The target was an atypical PilZ domain-containing cyclic di-GMP receptor from Neisseriales: MHLLPALDSASFDAHLPLQVQLLNDAQCSAARQRETRLALRVLAAPSETPEEPDPMLMRLEAKLDLALEIALLGHHPDRPPLTPCRLGLDSIAWLSDHPWRVGDAVQIALMPNPDSALMLFLAAHIEEQHPTPDESYAIIARLQLPQDEQTQPLWERWVFRRHRRAILER

The starting design was an 80-residue minibinder: SREEREREKRERRDREIMRRIDRLLEEIDLLLEILDDSLEENDDDDDDRKERIERDIRELEEIKRELKMLKEVVKRRMRR

Folding the sequences together gives this model.
Amino acid sequence: MHLLPALDSASFDAHLPLQVQLLNDAQCSAARQRETRLALRVLAAPSETPEEPDPMLMRLEAKLDLALEIALLGHHPDRPPLTPCRLGLDSIAWLSDHPWRVGDAVQIALMPNPDSALMLFLAAHIEEQHPTPDESYAIIARLQLPQDEQTQPLWERWVFRRHRRAILER
Amino acid sequence: SREEREREKRERRDREIMRRIDRLLEEIDLLLEILDDSLEENDDDDDDRKERIERDIRELEEIKRELKMLKEVVKRRMRR
Repeated sequence: MHLLPALDSASFDAHLPLQVQLLNDAQCSAARQRETRLALRVLAAPSETPEEPDPMLMRLEAKLDLALEIALLGHHPDRPPLTPCRLGLDSIAWLSDHPWRVGDAVQIALMPNPDSALMLFLAAHIEEQHPTPDESYAIIARLQLPQDEQTQPLWERWVFRRHRRAILER
Repeated sequence: SREEREREKRERRDREIMRRIDRLLEEIDLLLEILDDSLEENDDDDDDRKERIERDIRELEEIKRELKMLKEVVKRRMRR
């Protein structure tokens, strides 16, 4: 049973490694911004298989995929806990074992594919919290993504793609 | 004509290949920046970690070089 509230926009449900920390200047590092851009480019990449694939390009893509995972595994040895969540175009909900204050600025660390070492680091602020019957809290945070062309449009593309997939699987 | 349809198909295929190569090159550049940051943050001169990062960088630079070579092959094919 999902204890998470509905979001106001297109969304999808998932169980993903997710951790939330209060935001400060140290957590907004350029390195984390680069990781987020890399992950979004991979997630939001066009998914259509070419009708006539190029074998050399396919080989190079496979080599890069492997090299990326090997390099990133050493970068994040600790995995956030697997967390029930709902991901939307402009908000994220999750089940937390402790309360948050409405208005708190946070950074959400998220592994969008549990089988990959790719990490997203998303700035947000706490908008709602709701106690649940099992002594946990359903939290809604409003995303505050950079307005550049390499972050918010890619997040929206990926979320919408996943939203449509969830509808079709009904 | 059949020849015209096949030419248009090849041109569309080549443009798509070029877009994919460019996306992969941008991914490599981001990953190289991440690894450069990791190398600068090597806090105790851990020689094994440093060597692993440097090996990963070398492999990525080789893939980048191969992608650039493929890009040039496709660009020459697109010129008529």

The site spanned two target helices and the acidic loop between them. One helix offered Arg34, Arg37 and Arg41 around Leu38, and the other a nonpolar stripe of Leu57, Leu60, Leu64, Leu68, Ala71 and Leu72, bordered by Glu61 and Asp65. The binder's first helix made most of the contacts, with its second supporting along the stripe.

Every structure and binding outcome here was computed, and none was measured. Each round placed substitutions in the template, meaning the best binder so far.

## Round 1

Arg13Asn, Leu24Gln and Arg49Lys seemed to leave predicted affinity where it was. Asn13 gave up the salt bridge to target Glu52 but hydrogen-bonded to the backbone there and at Glu51. Gln24 kept leucine's contacts with target Glu61 and Leu64, suggesting room for polarity, and position 49 stayed outside the interface. The starting design remained the template.

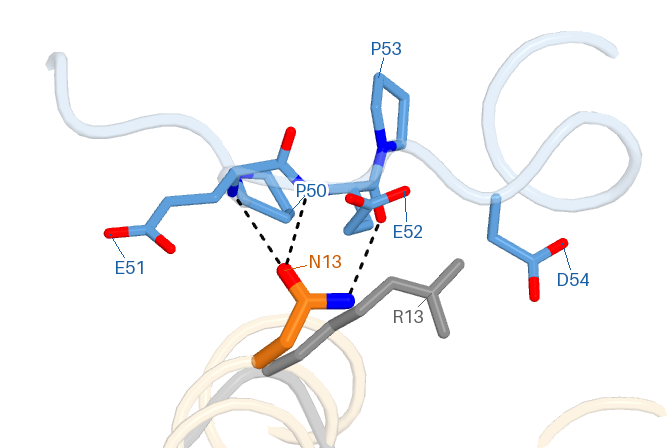
Arg13Asn beside target Glu51 and Glu52, with the old side chain gray, the new one orange and target residues blue. These views use one predicted model apiece and draw its polar contacts as dashes; the discussion ignores those that don't recur across predictions.

## Round 2

Leu30Ala, Asp37Glu and Leu70Phe produced weaker predicted binding. Leu30 had rested against target Arg34, Arg37 and Leu38, whereas alanine only grazed the surface. Glu37 kept the salt bridge to target Arg34, and Phe70 added contact with target Asp54, so the lost packing was a plausible cause.

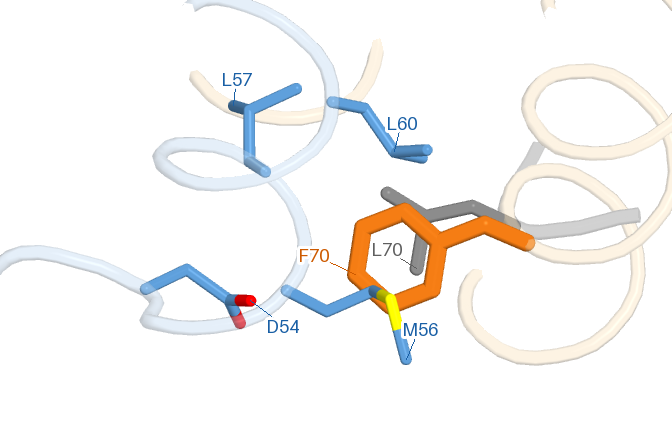
Leu70Phe with target Asp54, Met56, Leu57 and Leu60.

## Round 3

Bearing Lys9Pro, Arg20Lys and Leu60Asn, the binder was predicted to bind less strongly. Pro9 lost the salt bridge to target Glu52 and may have disturbed its own helix. Lys20 preserved the pairing with target Glu61, while Asn60 put a polar group near target Leu64 and Ala67, though with little contact.

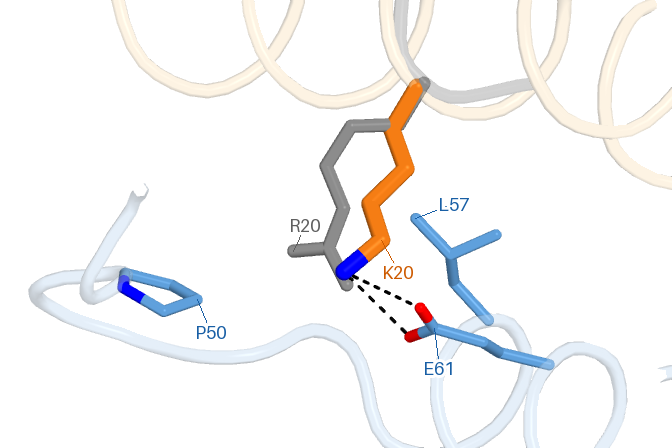
Arg20Lys with target Pro50, Leu57 and Glu61.

## Round 4

Of the template and the Arg23Lys, Ile34Tyr, Asp37Tyr variant, the better predicted binder was the template, by far. The variant could not be placed reliably. Ile34 had fitted among target Arg34, Glu35, Leu38 and His75, where tyrosine may be too large, and Tyr37 could not replace aspartate's charge pairing with target Arg34.

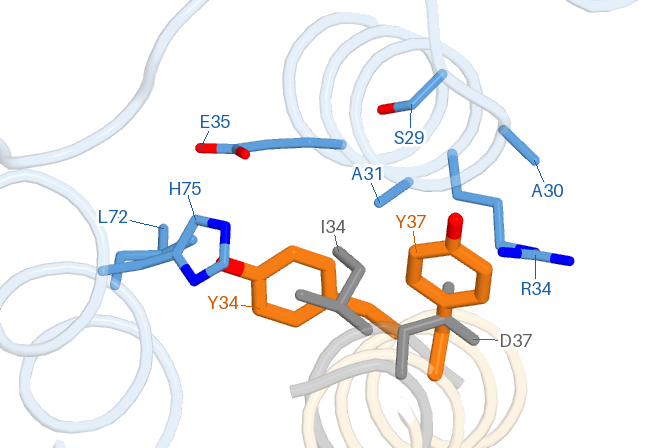
Ile34Tyr and Asp37Tyr near target Arg34, Glu35 and His75.

## Round 5

When Ile28Met, Leu31Val and Ile63Gln were introduced, predicted binding declined steeply, leaving no trustworthy complex. All had been nonpolar contacts: Ile28 and Ile63 met target Leu64, and Leu31 met target Leu38, Leu68 and Leu72. Valine's β-branch may sit poorly in this helix, and glutamine brought polarity to the stripe.

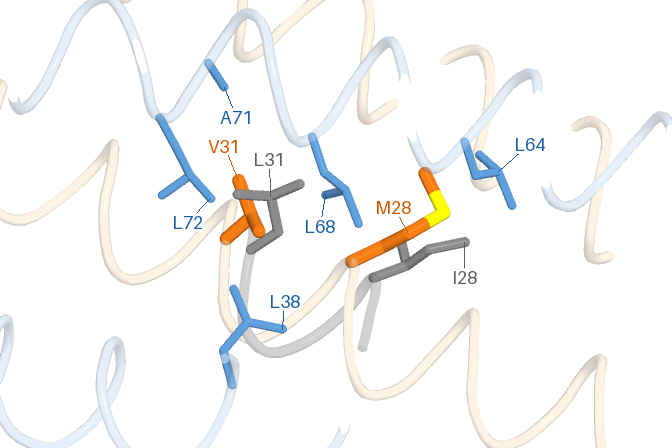
Leu31Val and Ile28Met facing target Leu38, Leu64, Leu68 and Leu72.

## Round 6

Leu31Phe, Glu33Tyr and Leu70Ile appeared to leave predicted affinity much lower. The binding geometry was uncertain, so I could only infer that phenylalanine crowded the target leucines around position 31. Tyr33 also removed a charge that had paired with target Arg34.

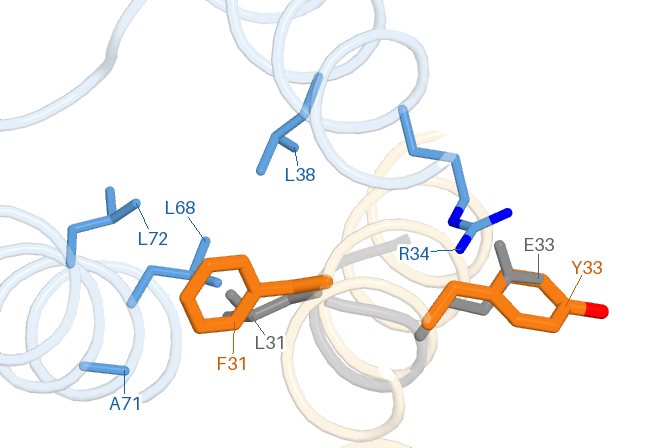
Leu31Phe and Glu33Tyr with target Arg34, Leu38, Leu68 and Leu72.

## Round 7

What Leu24Val, Leu31Val and Glu33Lys produced was far weaker predicted binding, again without a dependable structure. Both valines put β-branched residues into the main binding helix, and Lys33 set a positive charge where glutamate had attracted target Arg34. Any of these could have contributed.

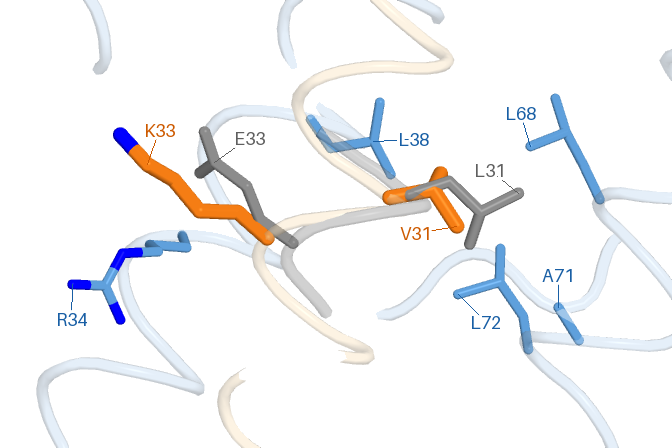
Leu31Val and Glu33Lys near target Arg34, Leu38 and Leu68.

## Round 8

With Asp37Gly, Leu60Phe and Leu67Phe, the binder bound less strongly in the model. Both rings gained contacts, Phe60 reaching target Leu68 and Ala71, and Phe67 target Glu61 and Leu64. However, Gly37 lost the salt bridge to target Arg34, and binder Leu31 and Ile34 slipped off target Leu72 and His75. Loosening that end may have outweighed the added packing.

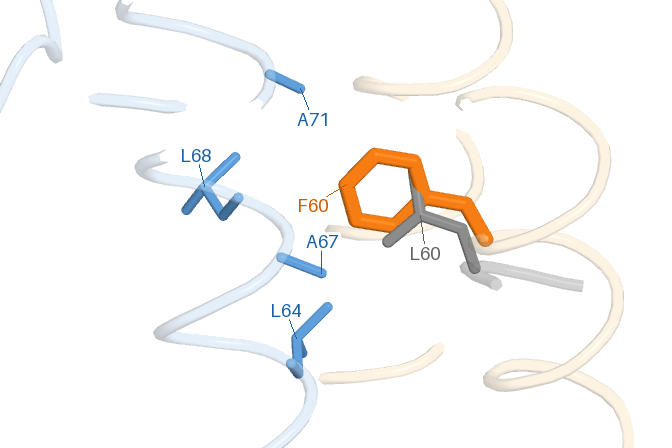
Leu60Phe against target Leu64, Ala67, Leu68 and Ala71.

## Round 9

Between the template and the Leu24Lys, Ile28Arg, Leu67Phe variant, the predictions preferred the variant. Lys24 retained contact with target Glu61 and Leu64 and added a salt bridge to Asp65, while Arg28 still lay against target Leu64. Long basic side chains probably suit this border, with nonpolar stems for the leucine and charged tips for the acids. Phe67 extended from target Leu60 to Glu61 and Leu64. This variant became the template.

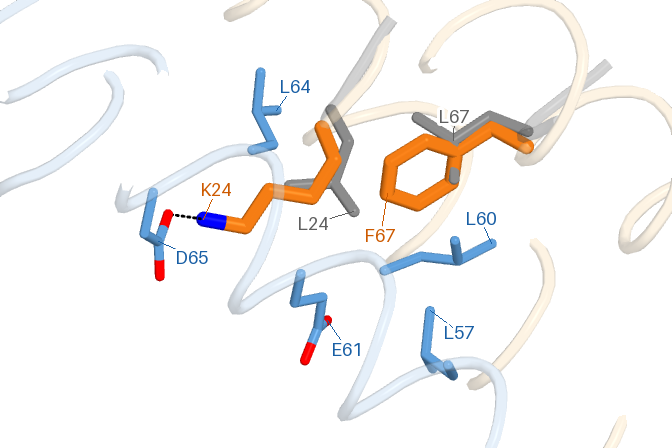
Leu24Lys and Leu67Phe with target Leu60, Glu61, Leu64 and Asp65.

## Round 10

Once Leu31Val, Ser38Thr and Phe67Val entered the new template, predicted binding fell sharply and no clear arrangement emerged. Val31 again accompanied a large loss. Val67 also removed the ring covering target Leu60 and Leu64, and Thr38 may have upset serine's hydrogen bond to target His75.

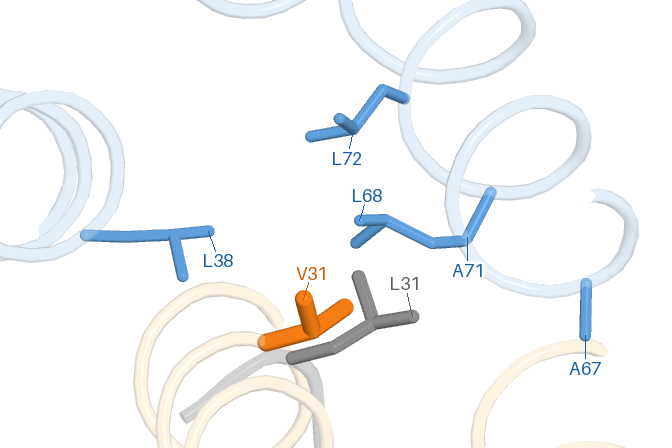
Leu31Val amid target Leu38, Leu68, Ala71 and Leu72.

## Round 11

Glu27Ser, Asp37Glu and Glu66Asp seemed to leave modelled affinity far lower. Serine removed a repulsion with target Asp65 but largely gave up glutamate's contacts with target Leu38 and Val42. Glu37 and Asp66 kept their salt bridges to target Arg34 and Lys63, so the contacts hardly explained so large a drop.

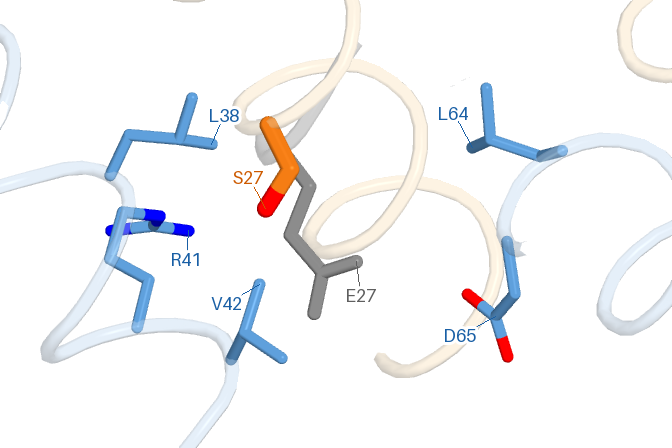
Glu27Ser near target Leu38, Arg41, Val42 and Asp65.

## Round 12

Lys9Leu, Arg20Pro and Glu33Asn yielded much weaker predicted binding, with the binder's position unresolved. Proline in mid-helix was the likeliest culprit, since it interrupts backbone hydrogen bonding and removed the arginine that had touched target Leu57 and paired with Glu61. Leu9 also lacked the charge to engage target Glu52.

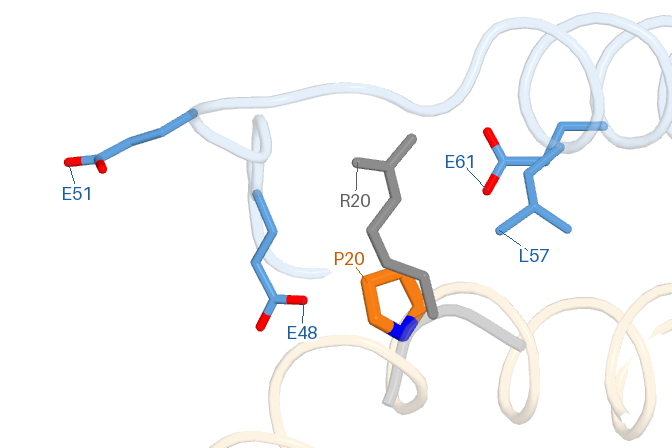
Arg20Pro near target Leu57 and Glu61.

## Round 13

Carrying Ile17Tyr, Ile21Met and Leu70Ile, the binder was expected to bind far less strongly. Tyr17 exchanged target Asp54 for Pro50 and Pro53, while Met21 remained marginal. Ile70 and binder Arg20 both lost target Leu57, and binder Lys24 lost target Leu64. Poorer coverage of the stripe may have mattered more than new polar contacts elsewhere.

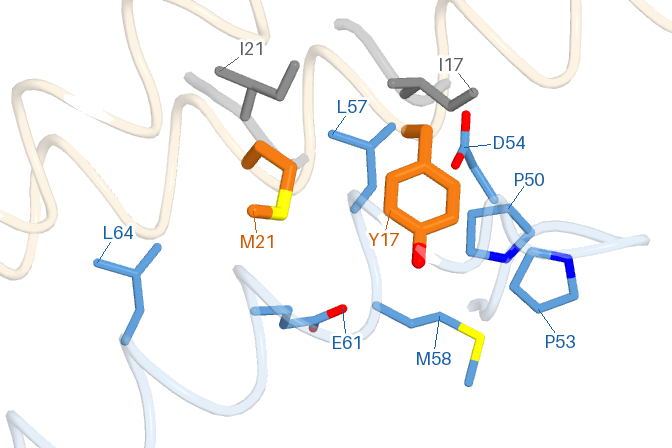
Ile17Tyr and Ile21Met with target Pro50, Pro53, Asp54 and Leu57.

## Round 14

Of the template and the Glu16Tyr, Glu27Asn, Leu70Tyr variant, the stronger predicted binder was the variant. Tyr16 replaced a repulsion with target Glu48 by packing against Glu48 and Pro50, and binder Arg12 and Arg19 gained salt bridges to that loop. Asn27 relieved the repulsion with target Asp65 and, unlike serine, stayed on Leu38 and hydrogen-bonded to Arg41. Tyr70 still covered target Met56, Leu57 and Leu60, adding a hydrogen bond to Asp54 that phenylalanine had lacked. All three were carried forward, their individual shares unknown.

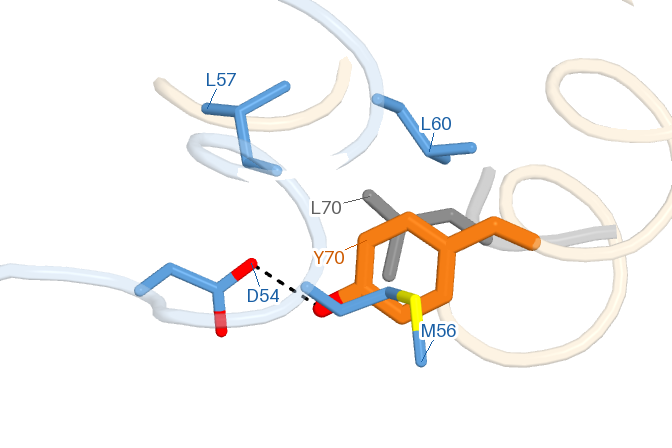
Leu70Tyr with target Asp54, Met56, Leu57 and Leu60.

## Round 15

When Arg13Gln, Leu30Ile and Leu60Phe were introduced, predicted binding held steady. Gln13 hydrogen-bonded to the target backbone at Glu51 and Glu52, where arginine now made little contact, and Phe60 spread across target Leu64, Ala67, Leu68 and Ala71. Ile30 lost target Leu38, perhaps offsetting those gains. The template stood.

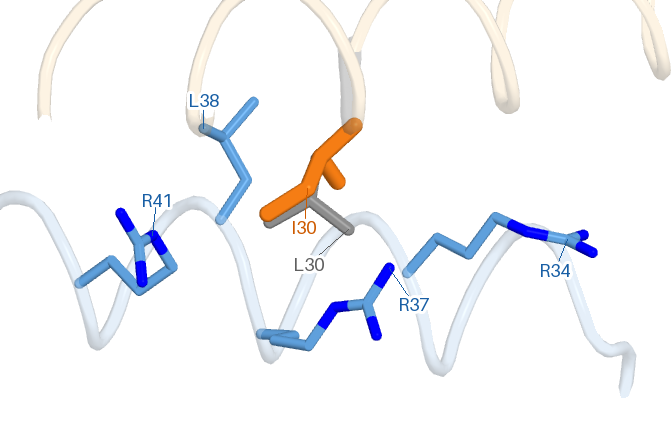
Leu30Ile beside target Arg34, Arg37, Leu38 and Arg41.

## Round 16

Arg13Gln, Arg23Asp and Leu30Ile appeared to leave computed affinity about the same. Asp23 turned a repulsion with target Arg41 into a salt bridge but gave up contact with Pro46, possibly an even trade. Gln13 repeated its backbone hydrogen bonds, and Ile30 this time kept all of leucine's partners.

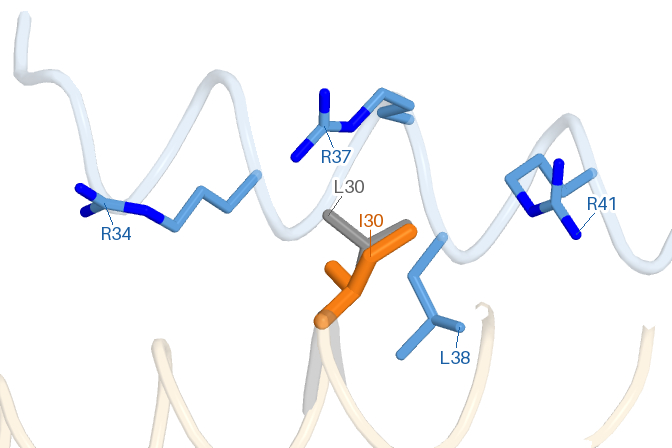
Leu30Ile with target Arg34, Arg37, Leu38 and Arg41.

## Round 17

Leu30Ile, Leu31Ala and Leu60Phe produced essentially unaltered predicted binding. Ala31 only brushed target Leu38 and Leu68, so leucine's fuller packing was dispensable here. Phe60 reached target Ala67 and Leu68 and may have compensated. Alternatively, helix-friendly alanine may be easier to accommodate than valine or phenylalanine.

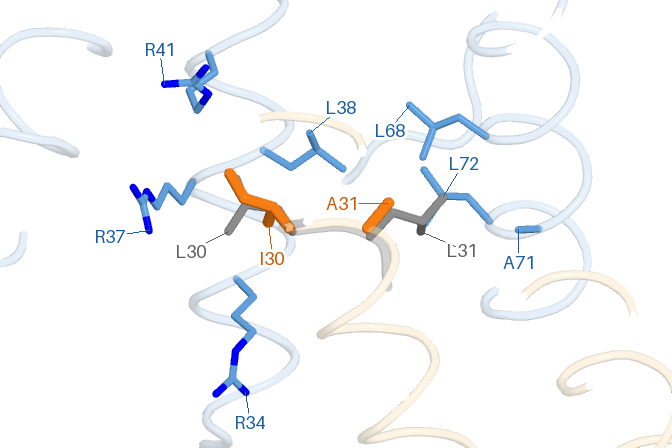
Leu30Ile and Leu31Ala near target Arg34, Leu38 and Leu68.

## Round 18

Bearing Leu31Ile, Leu35Val and Phe67Trp, the binder was predicted to bind much less strongly. Ile31 lost target Ala71 and Leu72, and Val35 largely withdrew from Ala71. Trp67 reached target Leu57 and Glu61, but binder Ile63, Glu66 and Tyr70 each lost a contact, suggesting that its bulk displaced the second helix.

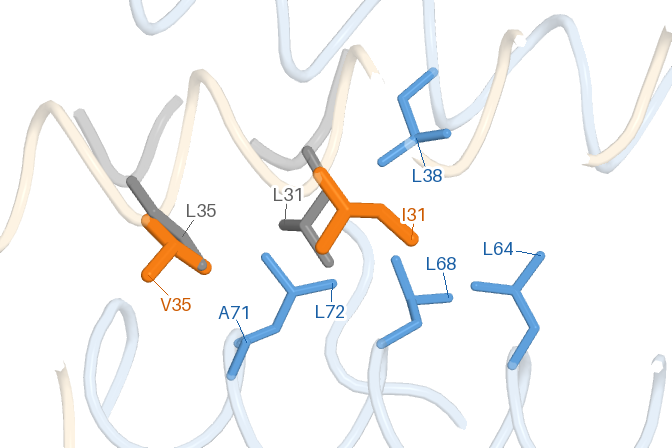
Leu31Ile and Leu35Val facing target Leu38, Leu68, Ala71 and Leu72.

## The final design

The best design came from round 14, combining Glu16Tyr, Leu24Lys, Glu27Asn, Ile28Arg, Leu67Phe and Leu70Tyr. It had a confidently modelled interface and better predicted binding than the start.

Its sequence was: SREEREREKRERRDRYIMRRIDRKLENRDLLLEILDDSLEENDDDDDDRKERIERDIRELEEIKREFKMYKEVVKRRMRR

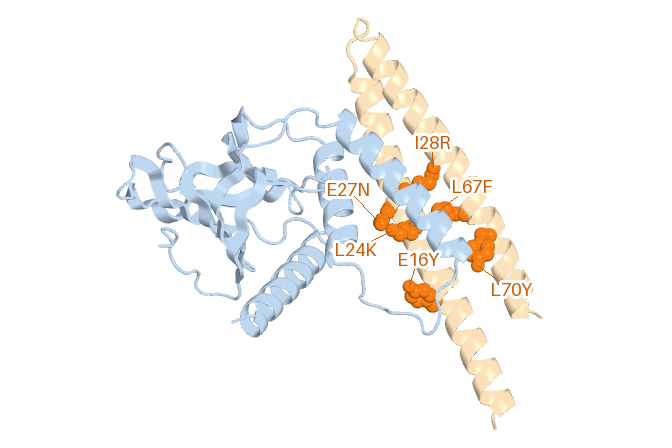
The whole final complex, with the target pale blue, the binder pale orange and side chains differing from the start as orange spheres.

## What the target wants

With substitutions always tested in groups, single-position preferences remained inferences. The predictions favored nonpolar coverage of the target's helices by binder Leu30 or Ile30, Leu31, Ile34, Leu35, Ile63 and Phe67. Alanine was tolerated at 31 alongside Ile30 and Phe60, whereas valine, isoleucine and phenylalanine there always accompanied large predicted losses.

Around that core, they favored matching the target's charges: binder Arg20 and Lys24 for target Glu61 and Asp65, with Arg28 nearby, and binder Glu33 and Asp37 for target Arg34. Near the target's acids, neutral side chains that could pack or hydrogen-bond did well, namely binder Tyr16, Asn27 and Tyr70.

The models argued against proline in the first helix, new β-branched residues at 31 or 70, replacing Glu33 or Asp37, and extra bulk such as Tyr17, Tyr34 or Trp67.